The binder covered a mostly loop-built, arginine-rich surface of a bacterial ASCH domain-containing protein, where charged side chains lay beside an exposed tyrosine and a small nonpolar patch. All structures and outcomes described here were computed, and none was measured.

Target sequence: MTDDARSQPDFVGVRRVHLAVIEPGLVRAMLEGNKRIESRFSRTRRAPFGQIEVDDRVYFLARRAGLIVTGRVERVESFEGLDERGVRDLRDRYGPCIAAAEAYWHQKNDARFATLMWFDRFEKAAFAPDDVHGRERSYRSAWIIRPGEQCVYPACCQHEAQRSARTEPSLFESSCAGT

Starting binder, a 69-residue minibinder: MITLEEARAKIDAVKPNTPESKAVIREVLKSIDILQLDDAQDFLEEKFPDQMEKVEKMSNEEIERDVLN

Co-folded model of the target and the binder:
């Protein structure tokens, strides 16, 4: 039996932390609000499929640009059993908010699994937890999941977008309308 | 470092469960850009399912010792 419950005001507000890589060319769209959905398509079951939840935090490392952007997950949709028509349907519906290049969709047309993650906003971060300048790597996956941690970086600690949006419609209703 | 297109070509050129396939697995895992790692893993698992099942169970240290060396 663990002692987790006895330490547990800490579990309120503690988020799982994800470390991921992103194409540098997407960073501007993320920060400007044009890209509100991040997608991960794969032929096999792999992270973050089935492992990411609402309120998790993701740090996206744009390694060649030396930039880190971070956001809090507002919504997750997971898909399995996709075929080419299923991928095309997801592209038609969510492509404008995913903001990926045509080459991405061609490369992913045979995916069988997808994870779509909505973020209300992205912010620059100076550092990611457990990783300075995005050097951490797994040979099995480019997506790394860590237990929740207290945020020690200014972007994580300052303000979450959800607080400023308390009187607005649900975050799903405020996502990209062009889906 | 190799591109995903180069990796796919190397993977497609060899037969499973051969010394050549072991060398290709090593080269791809050692040299692929992390942005393309998950896609390269999908290609490796598609062509070499038995070999990659073993790699999937390994830690990073085991992979460095037993696959990449």
């Amino acid at each position: 039996m663990t002692d987790d419950a006895r330490s547990q005001p800490d579990f309120v507000g503690v988020r799982r932390v994800h470390l991921a890589v992103i194409e540098p060319g997407l960073v501007r769209a993320m920060l400007e609000g044009n890209k509100r959905i991040e997608s991960r398509f794969s032929r096999t079951r792999r992270a973050p499929f089935g492992q990411i939840e609402v309120d998790d935090r993701v740090y996206f490392l744009a390694r060649r640009a030396g930039l880190i952007v971070t956001g809090r997950v507002e919504r997750v949709e997971s898909f399995e059993g996709l075929d080419e028509r299923g991928v095309r349907d997801l592209r038609d519906r969510y492509g404008p908010c995913i903001a990926a290049a045509e080459a991405y969709w061609h490369q992913k047309n045979d995916a069988r699994f997808a994870t779509l993650m909505w973020f209300d906003r992205f912010e620059k971060a100076a550092f990611a937890p457990d990783d300075v300048h995005g050097r951490e790597r797994s040979y099995r996956s480019a997506w790394i999941i860590r237990p929740g941690e207290q945020c020690v970086y200014p972007a994580c600690c300052q303000h979450e977008a959800q607080r400023s949006a308390r009187t607005e419609p649900s975050l799903f209703e405020s996502s990209c309308a062009g889906t | 470092m190799i591109t995903l297109e180069e990796a796919r070509a190397k993977i497609d050129a060899v037969k499973p469960n051969t010394p050549e396939s072991k060398a290709v697995i090593r080269e791809v895992l050692k040299s692929i850009d992390i942005l393309q790692l998950d896609d390269a893993q999908d290609f490796l698992e598609e062509k070499f399912p038995d070999q990659m099942e073993k790699v999937e169970k390994m830690s990073n240290e085991e992979i460095e010792r037993d696959v990449l060396n």

The binder's third helix lay against target Arg43, Thr44 and Arg46 and the loop spanning Arg137 to Ala142. The binder loop preceding that helix reached Val21, while the fifth helix rested on Tyr139. Each round tested replacements in the baseline, the best design up to that point.

In the first round, p.Leu29Tyr/p.Asp39Asn ranked worse than the starting design and was discarded. Binder residue 29 exchanged a backbone hydrogen bond to target Arg137 for packing against Arg140, and neutral Asn39 made a hydrogen bond to target Lys108 where the aspartate had formed a salt bridge. The binder shifted, its Asp38 taking over that bridge but losing a hydrogen bond to the backbone of target Ala142. Either replacement could have caused the decline.

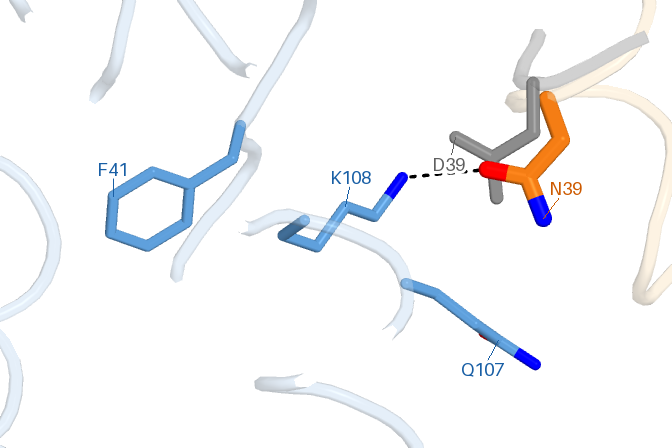
Binder replacement p.Asp39Asn with target Phe41, Gln107 and Lys108, showing the old side chain in gray, the new in orange and target residues in blue. In every panel, a dashed line is a polar contact in that particular model; only those that persist from model to model count as bonds in the text.

The replacement p.Glu45Asp was predicted to be tolerated, leaving the baseline unchanged. In the third helix, the shorter acid kept the salt bridge to target Arg46 and packed against Thr44 instead of hydrogen bonding to it. That hydrogen bond therefore seemed to contribute little.

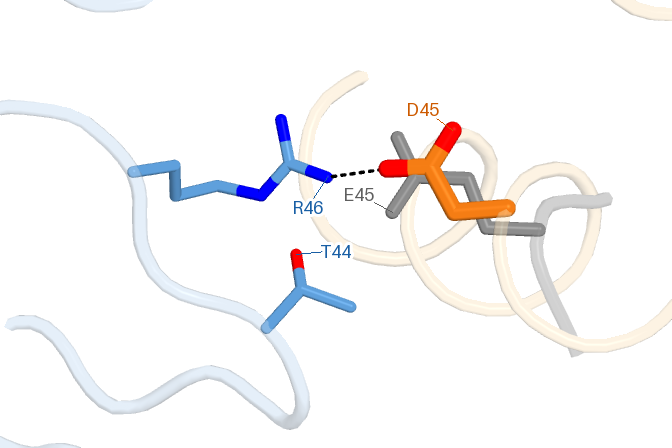
Binder replacement p.Glu45Asp beside target Thr44 and Arg46.

At the same position, p.Glu45Val was predicted to boost binding and entered the baseline. Valine gave up both the salt bridge to target Arg46 and the hydrogen bond to Thr44, packing against the threonine instead, while binder Glu46 gained packing on target Arg43. Since aspartate had also packed there without benefit, the advantage plausibly came from a nonpolar side chain, which can cover threonine without the cost of stripping water from a charge.

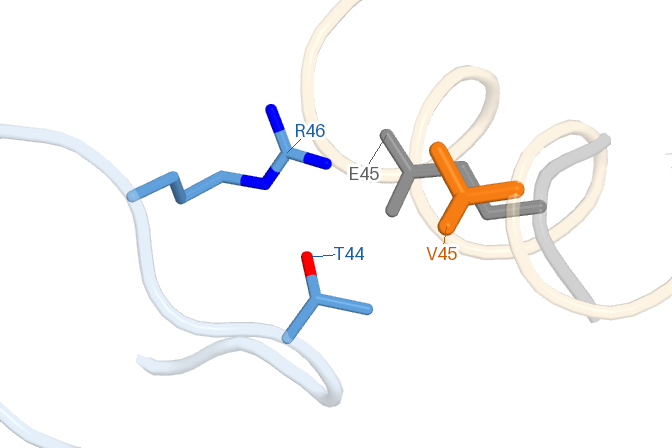
Binder replacement p.Glu45Val with target Thr44 and Arg46.

The pair p.Asp33Gly/p.Asp39His was predicted to diminish binding and was not kept. Glycine removed the binder loop's salt bridge to target Arg64, and His39 lay against target Gln107 in place of the bridge to Lys108. The binder moved, and its Ile34 and Leu35 lost their packing on target Ala142 and Val21, respectively. Both acids may have helped to position it, although their roles were not separated.

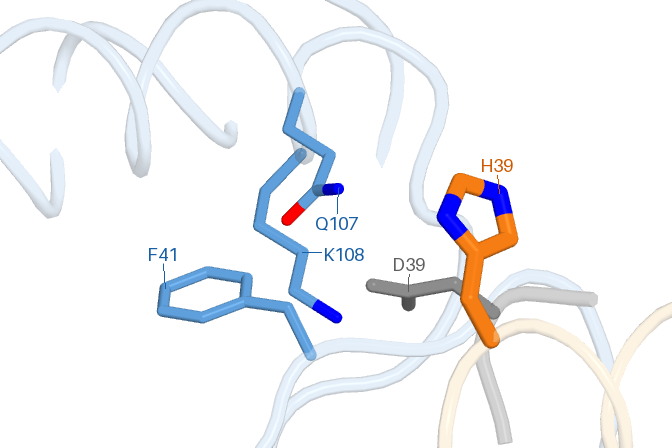
Binder replacement p.Asp39His near target Phe41, Gln107 and Lys108.

With p.Leu4Val, the design ranked about the same, and leucine was retained. Leu4, in the first helix, had packed against target Gln107, which the shorter valine only grazed. Binder Asn60 also lost its hydrogen bond to the backbone of target Arg137. Neither contact appeared essential on its own.

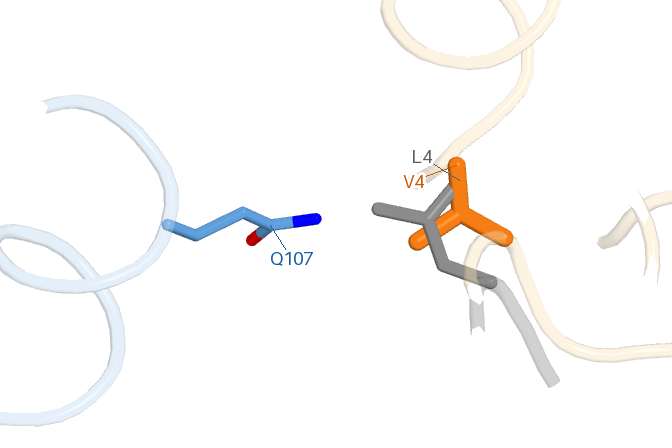
Binder replacement p.Leu4Val next to target Gln107.

Lengthening an amide in the fifth helix, p.Asn60Gln, ranked worse and was set aside. Glutamine preserved the hydrogen bonds to the backbone of target Arg137 and Tyr139 and packed on both Ser138 and Tyr139. Elsewhere, however, binder Glu64 lost a hydrogen bond to Tyr139, while Ile63 and Glu46 lost packing on target Arg140 and Arg43, respectively. The extra methylene may have held the helix less snugly against the target loop.

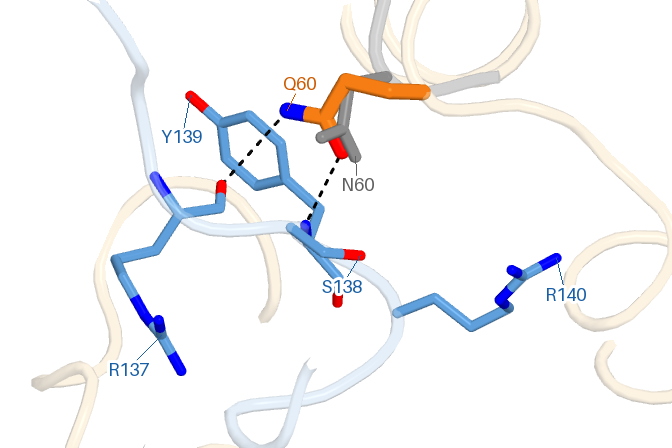
Binder replacement p.Asn60Gln along the target loop from Arg137 to Arg140.

The combination p.Ile34Trp/p.Glu46Asp was predicted to be severely damaging, so the baseline stood. Ile34 had packed on target Val21 and Ala142. Tryptophan reached beyond them to Arg63, Glu136, Arg137, Ser138 and Ile144, and hydrogen bonded to the backbone of Ser138 and Ser141. Asp46, meanwhile, lost the glutamate's salt bridge and packing with target Arg43, and binder Asp42 came away from target Ser42. Crowding by the indole or the shorter reach at position 46 could have been responsible, but the broader contact brought no net benefit.

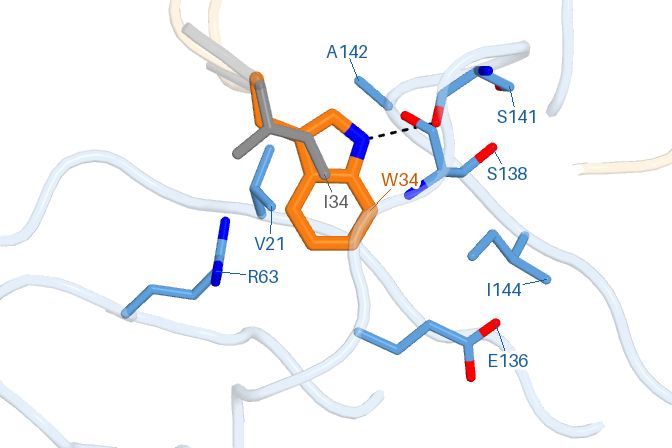
Binder replacement p.Ile34Trp among target Val21, Arg63, Glu136, Ser138, Ser141, Ala142 and Ile144.

The variant p.Gln36Lys/p.Glu46Gln was predicted to bind more tightly and became the baseline. Lys36 hydrogen bonded to target Gln107 from a loop position that had made no lasting contact. Gln46 kept the packing on target Arg43 but gave up the salt bridge, and binder Asp39 and Asp42 now paired with that arginine instead. Binder Arg8, which in the starting design had sat near the like charge of Arg43, formed a salt bridge with target Asp110. Neutralizing position 46 may have freed Arg43 to join better-placed acids.

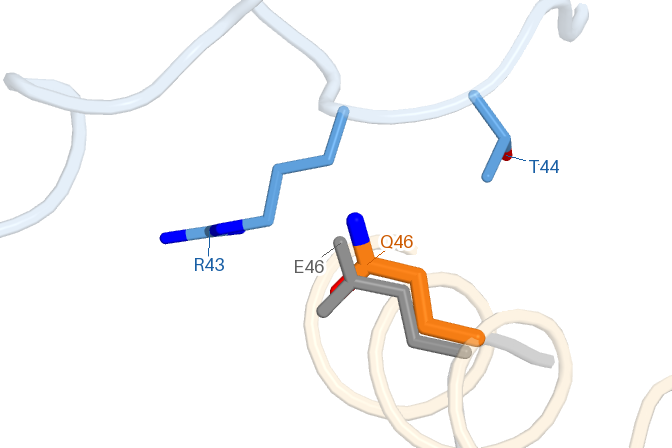
Binder replacement p.Glu46Gln with target Arg43 and Thr44.

The reversion p.Lys36Gln made no appreciable difference to predicted binding, and Lys36 stayed in the baseline. The restored glutamine lost the hydrogen bond to target Gln107 and found no stable partner. Because this variant still carried Gln46, it pointed to p.Glu46Gln as the main source of the preceding gain.

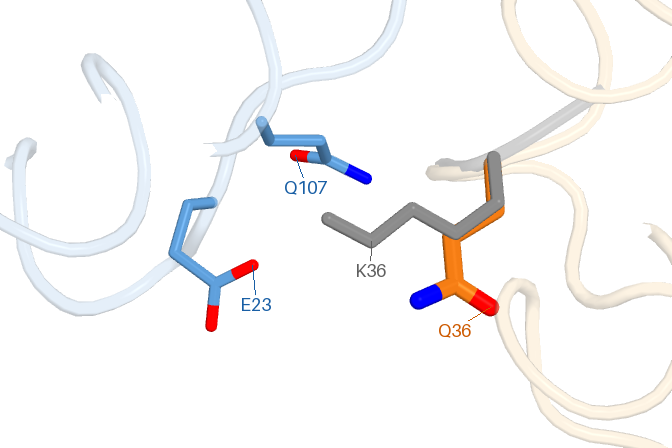
Binder replacement p.Lys36Gln near target Glu23 and Gln107.

Next, p.Leu37Val/p.Leu68His was predicted to bind more weakly and was dropped. Leu37, in the third helix, had packed on target Tyr139 and Ser141, whereas valine contacted Arg140, Ser141 and Ala142. In the fifth helix, His68 failed to keep the leucine's contact with Tyr139, and binder Gln41 moved its hydrogen bond from the backbone of Tyr139 to that of Arg140. Both replacements withdrew nonpolar cover from the tyrosine, a likely explanation that could not be assigned to either alone.

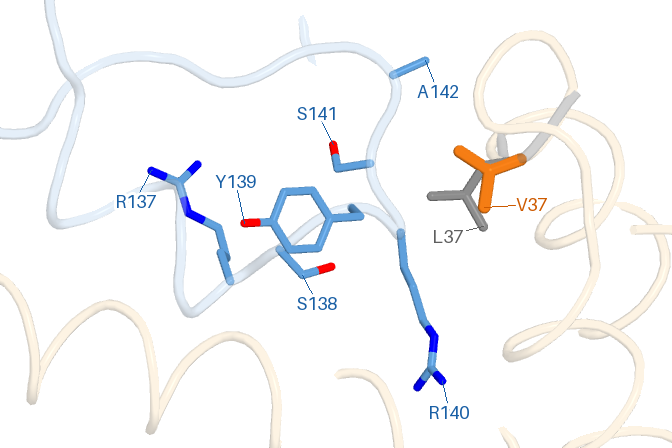
Binder replacement p.Leu37Val against the target loop from Arg137 to Ala142.

The design bearing p.Leu37Ala/p.Asp42Thr ranked far worse and was rejected. It could not be placed reliably on the target, so its contacts were unknown. In the baseline, Asp42 had formed salt bridges with target Arg43 and Arg46 and hydrogen bonds to the backbone of Arg43 and Thr44. Threonine lacked the charge for those bridges, and alanine lacked the bulk that Leu37 had set against Tyr139. Either loss might have sufficed.

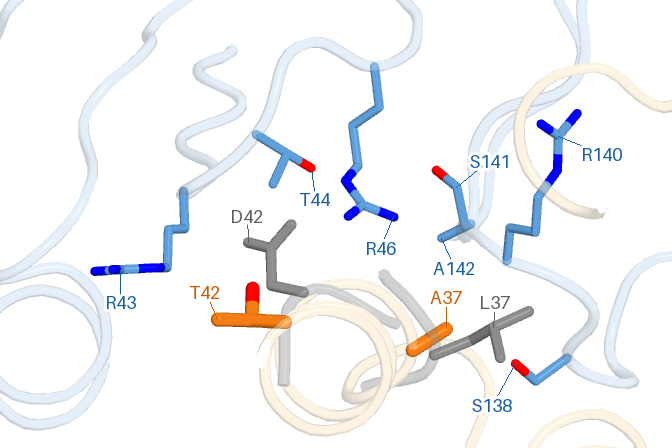
Binder replacements p.Leu37Ala/p.Asp42Thr with target Arg43, Thr44, Arg46, Ser138, Arg140, Ser141 and Ala142.

Tested alone, p.Leu37Lys was predicted to diminish binding sharply and was not adopted. The leucine's packing on target Tyr139 and Ser141 gave way to a complex with no dependable arrangement. Lysine would have brought a positive charge to a loop already bearing Arg137 and Arg140, and probably filled the space less well than a branched hydrocarbon. This round showed that position 37 was sensitive in its own right.

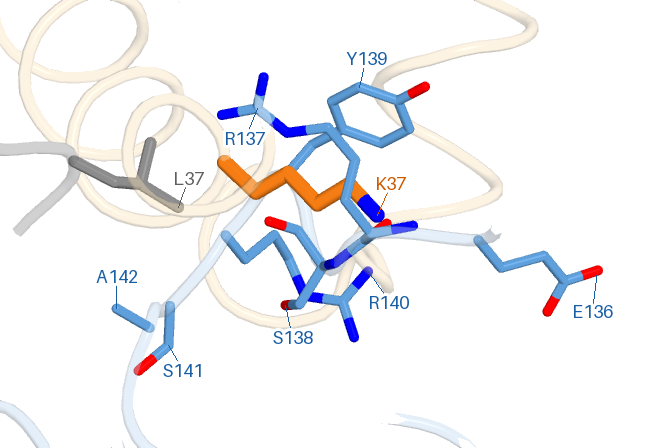
Binder replacement p.Leu37Lys laid onto the earlier design's pose, beside target Glu136 to Ala142.

For p.Asp38Tyr/p.Asp42Ser, predicted binding was much weaker, and the baseline was kept. The binder's position was again uncertain. Asp38 had packed on target Arg46 and Ala142 and hydrogen bonded to the Ala142 backbone, a close fit that a bulky ring might not reproduce. Serine could not sustain the salt bridges of Asp42 to target Arg43 and Arg46. Removing both acids from a helix facing arginines was a plausible cause, though neither was tested singly.

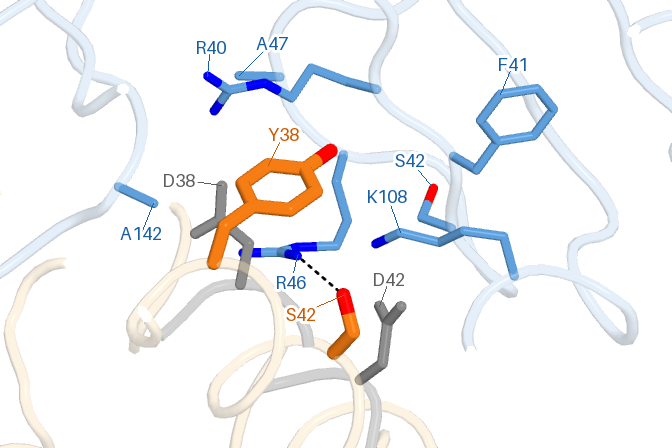
Binder replacements p.Asp38Tyr/p.Asp42Ser with target Arg40, Phe41, Ser42, Arg46, Ala47, Lys108 and Ala142.

The round with p.Arg8Asn/p.Leu37Tyr gave a design that ranked far worse and went no further. No trustworthy binding geometry emerged. Asparagine could not maintain the salt bridge from the first helix to target Asp110, and tyrosine may have been too large for the leucine's place beside target Tyr139 and Ser141. The result was consistent with a strict preference at position 37, although the loss of Arg8 may have contributed.

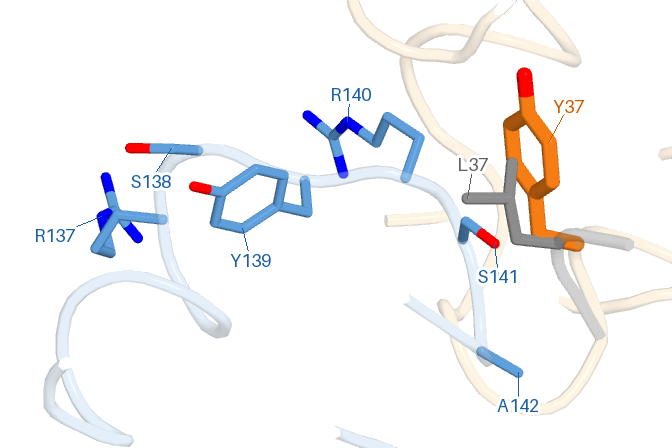
Binder replacement p.Leu37Tyr beside the target loop from Arg137 to Ala142.

Shortening an amide in the third helix, p.Gln46Asn, was predicted to be damaging, and glutamine was retained. Gln46 had packed on target Arg43, whereas asparagine made no persistent contact with the target. Aspartate had similarly fallen short of that arginine, suggesting that this position needed length as well as neutrality.

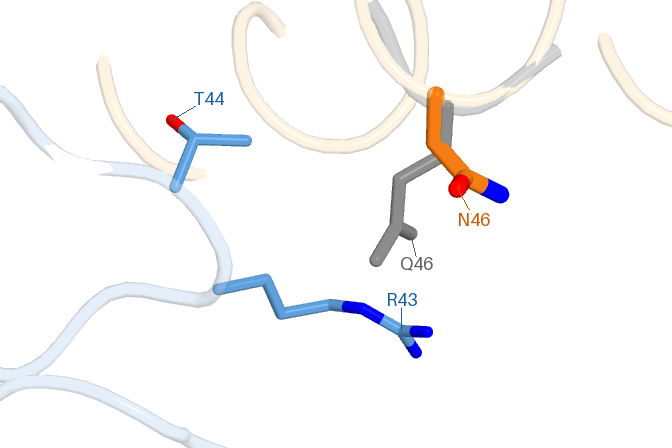
Binder replacement p.Gln46Asn near target Arg43 and Thr44.

The best design overall carried p.Gln36Lys/p.Glu45Val/p.Glu46Gln. It ranked far better than the starting binder, and its interface was predicted with confidence.

Final binder: MITLEEARAKIDAVKPNTPESKAVIREVLKSIDILKLDDAQDFLVQKFPDQMEKVEKMSNEEIERDVLN

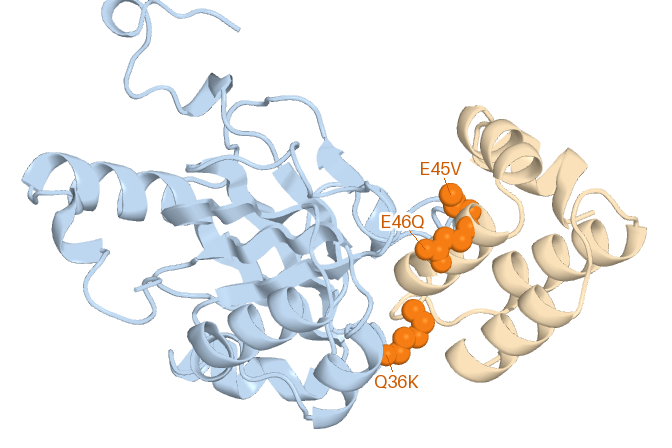
The whole final complex, with the target in pale blue, the binder in pale orange and side chains differing from the start as orange spheres.

Taken together, the predictions favored a third helix with acids at selected positions. Binder Asp42 engaged target Arg43 and Arg46, Asp39 paired with Arg43 and Lys108, and Asp38 bonded to the Ala142 backbone, while loop residue Asp33 met Arg64. These acids were only replaced alongside other changes, so their individual importance remained an inference. Further along the helix, uncharged side chains were preferred: a small nonpolar valine at position 45 against target Thr44, and a glutamine at position 46 long enough to reach Arg43.

Around target Tyr139, the predictions favored leucine at binder position 37 and a short amide at position 60, with Ile63, Glu64 and Leu68 completing the cover. Binder Ile34 and Leu35 supplied aliphatic packing on target Val21, whereas positions 4 and 36 tolerated the alternatives tried. The models argued against a positive charge at position 37, a longer residue at 60 or a shorter one at 46 and, less directly, against bulky aromatics at 34, 37 or 38 and removal of the acids that faced the target's basic residues from positions 33, 38, 39 and 42.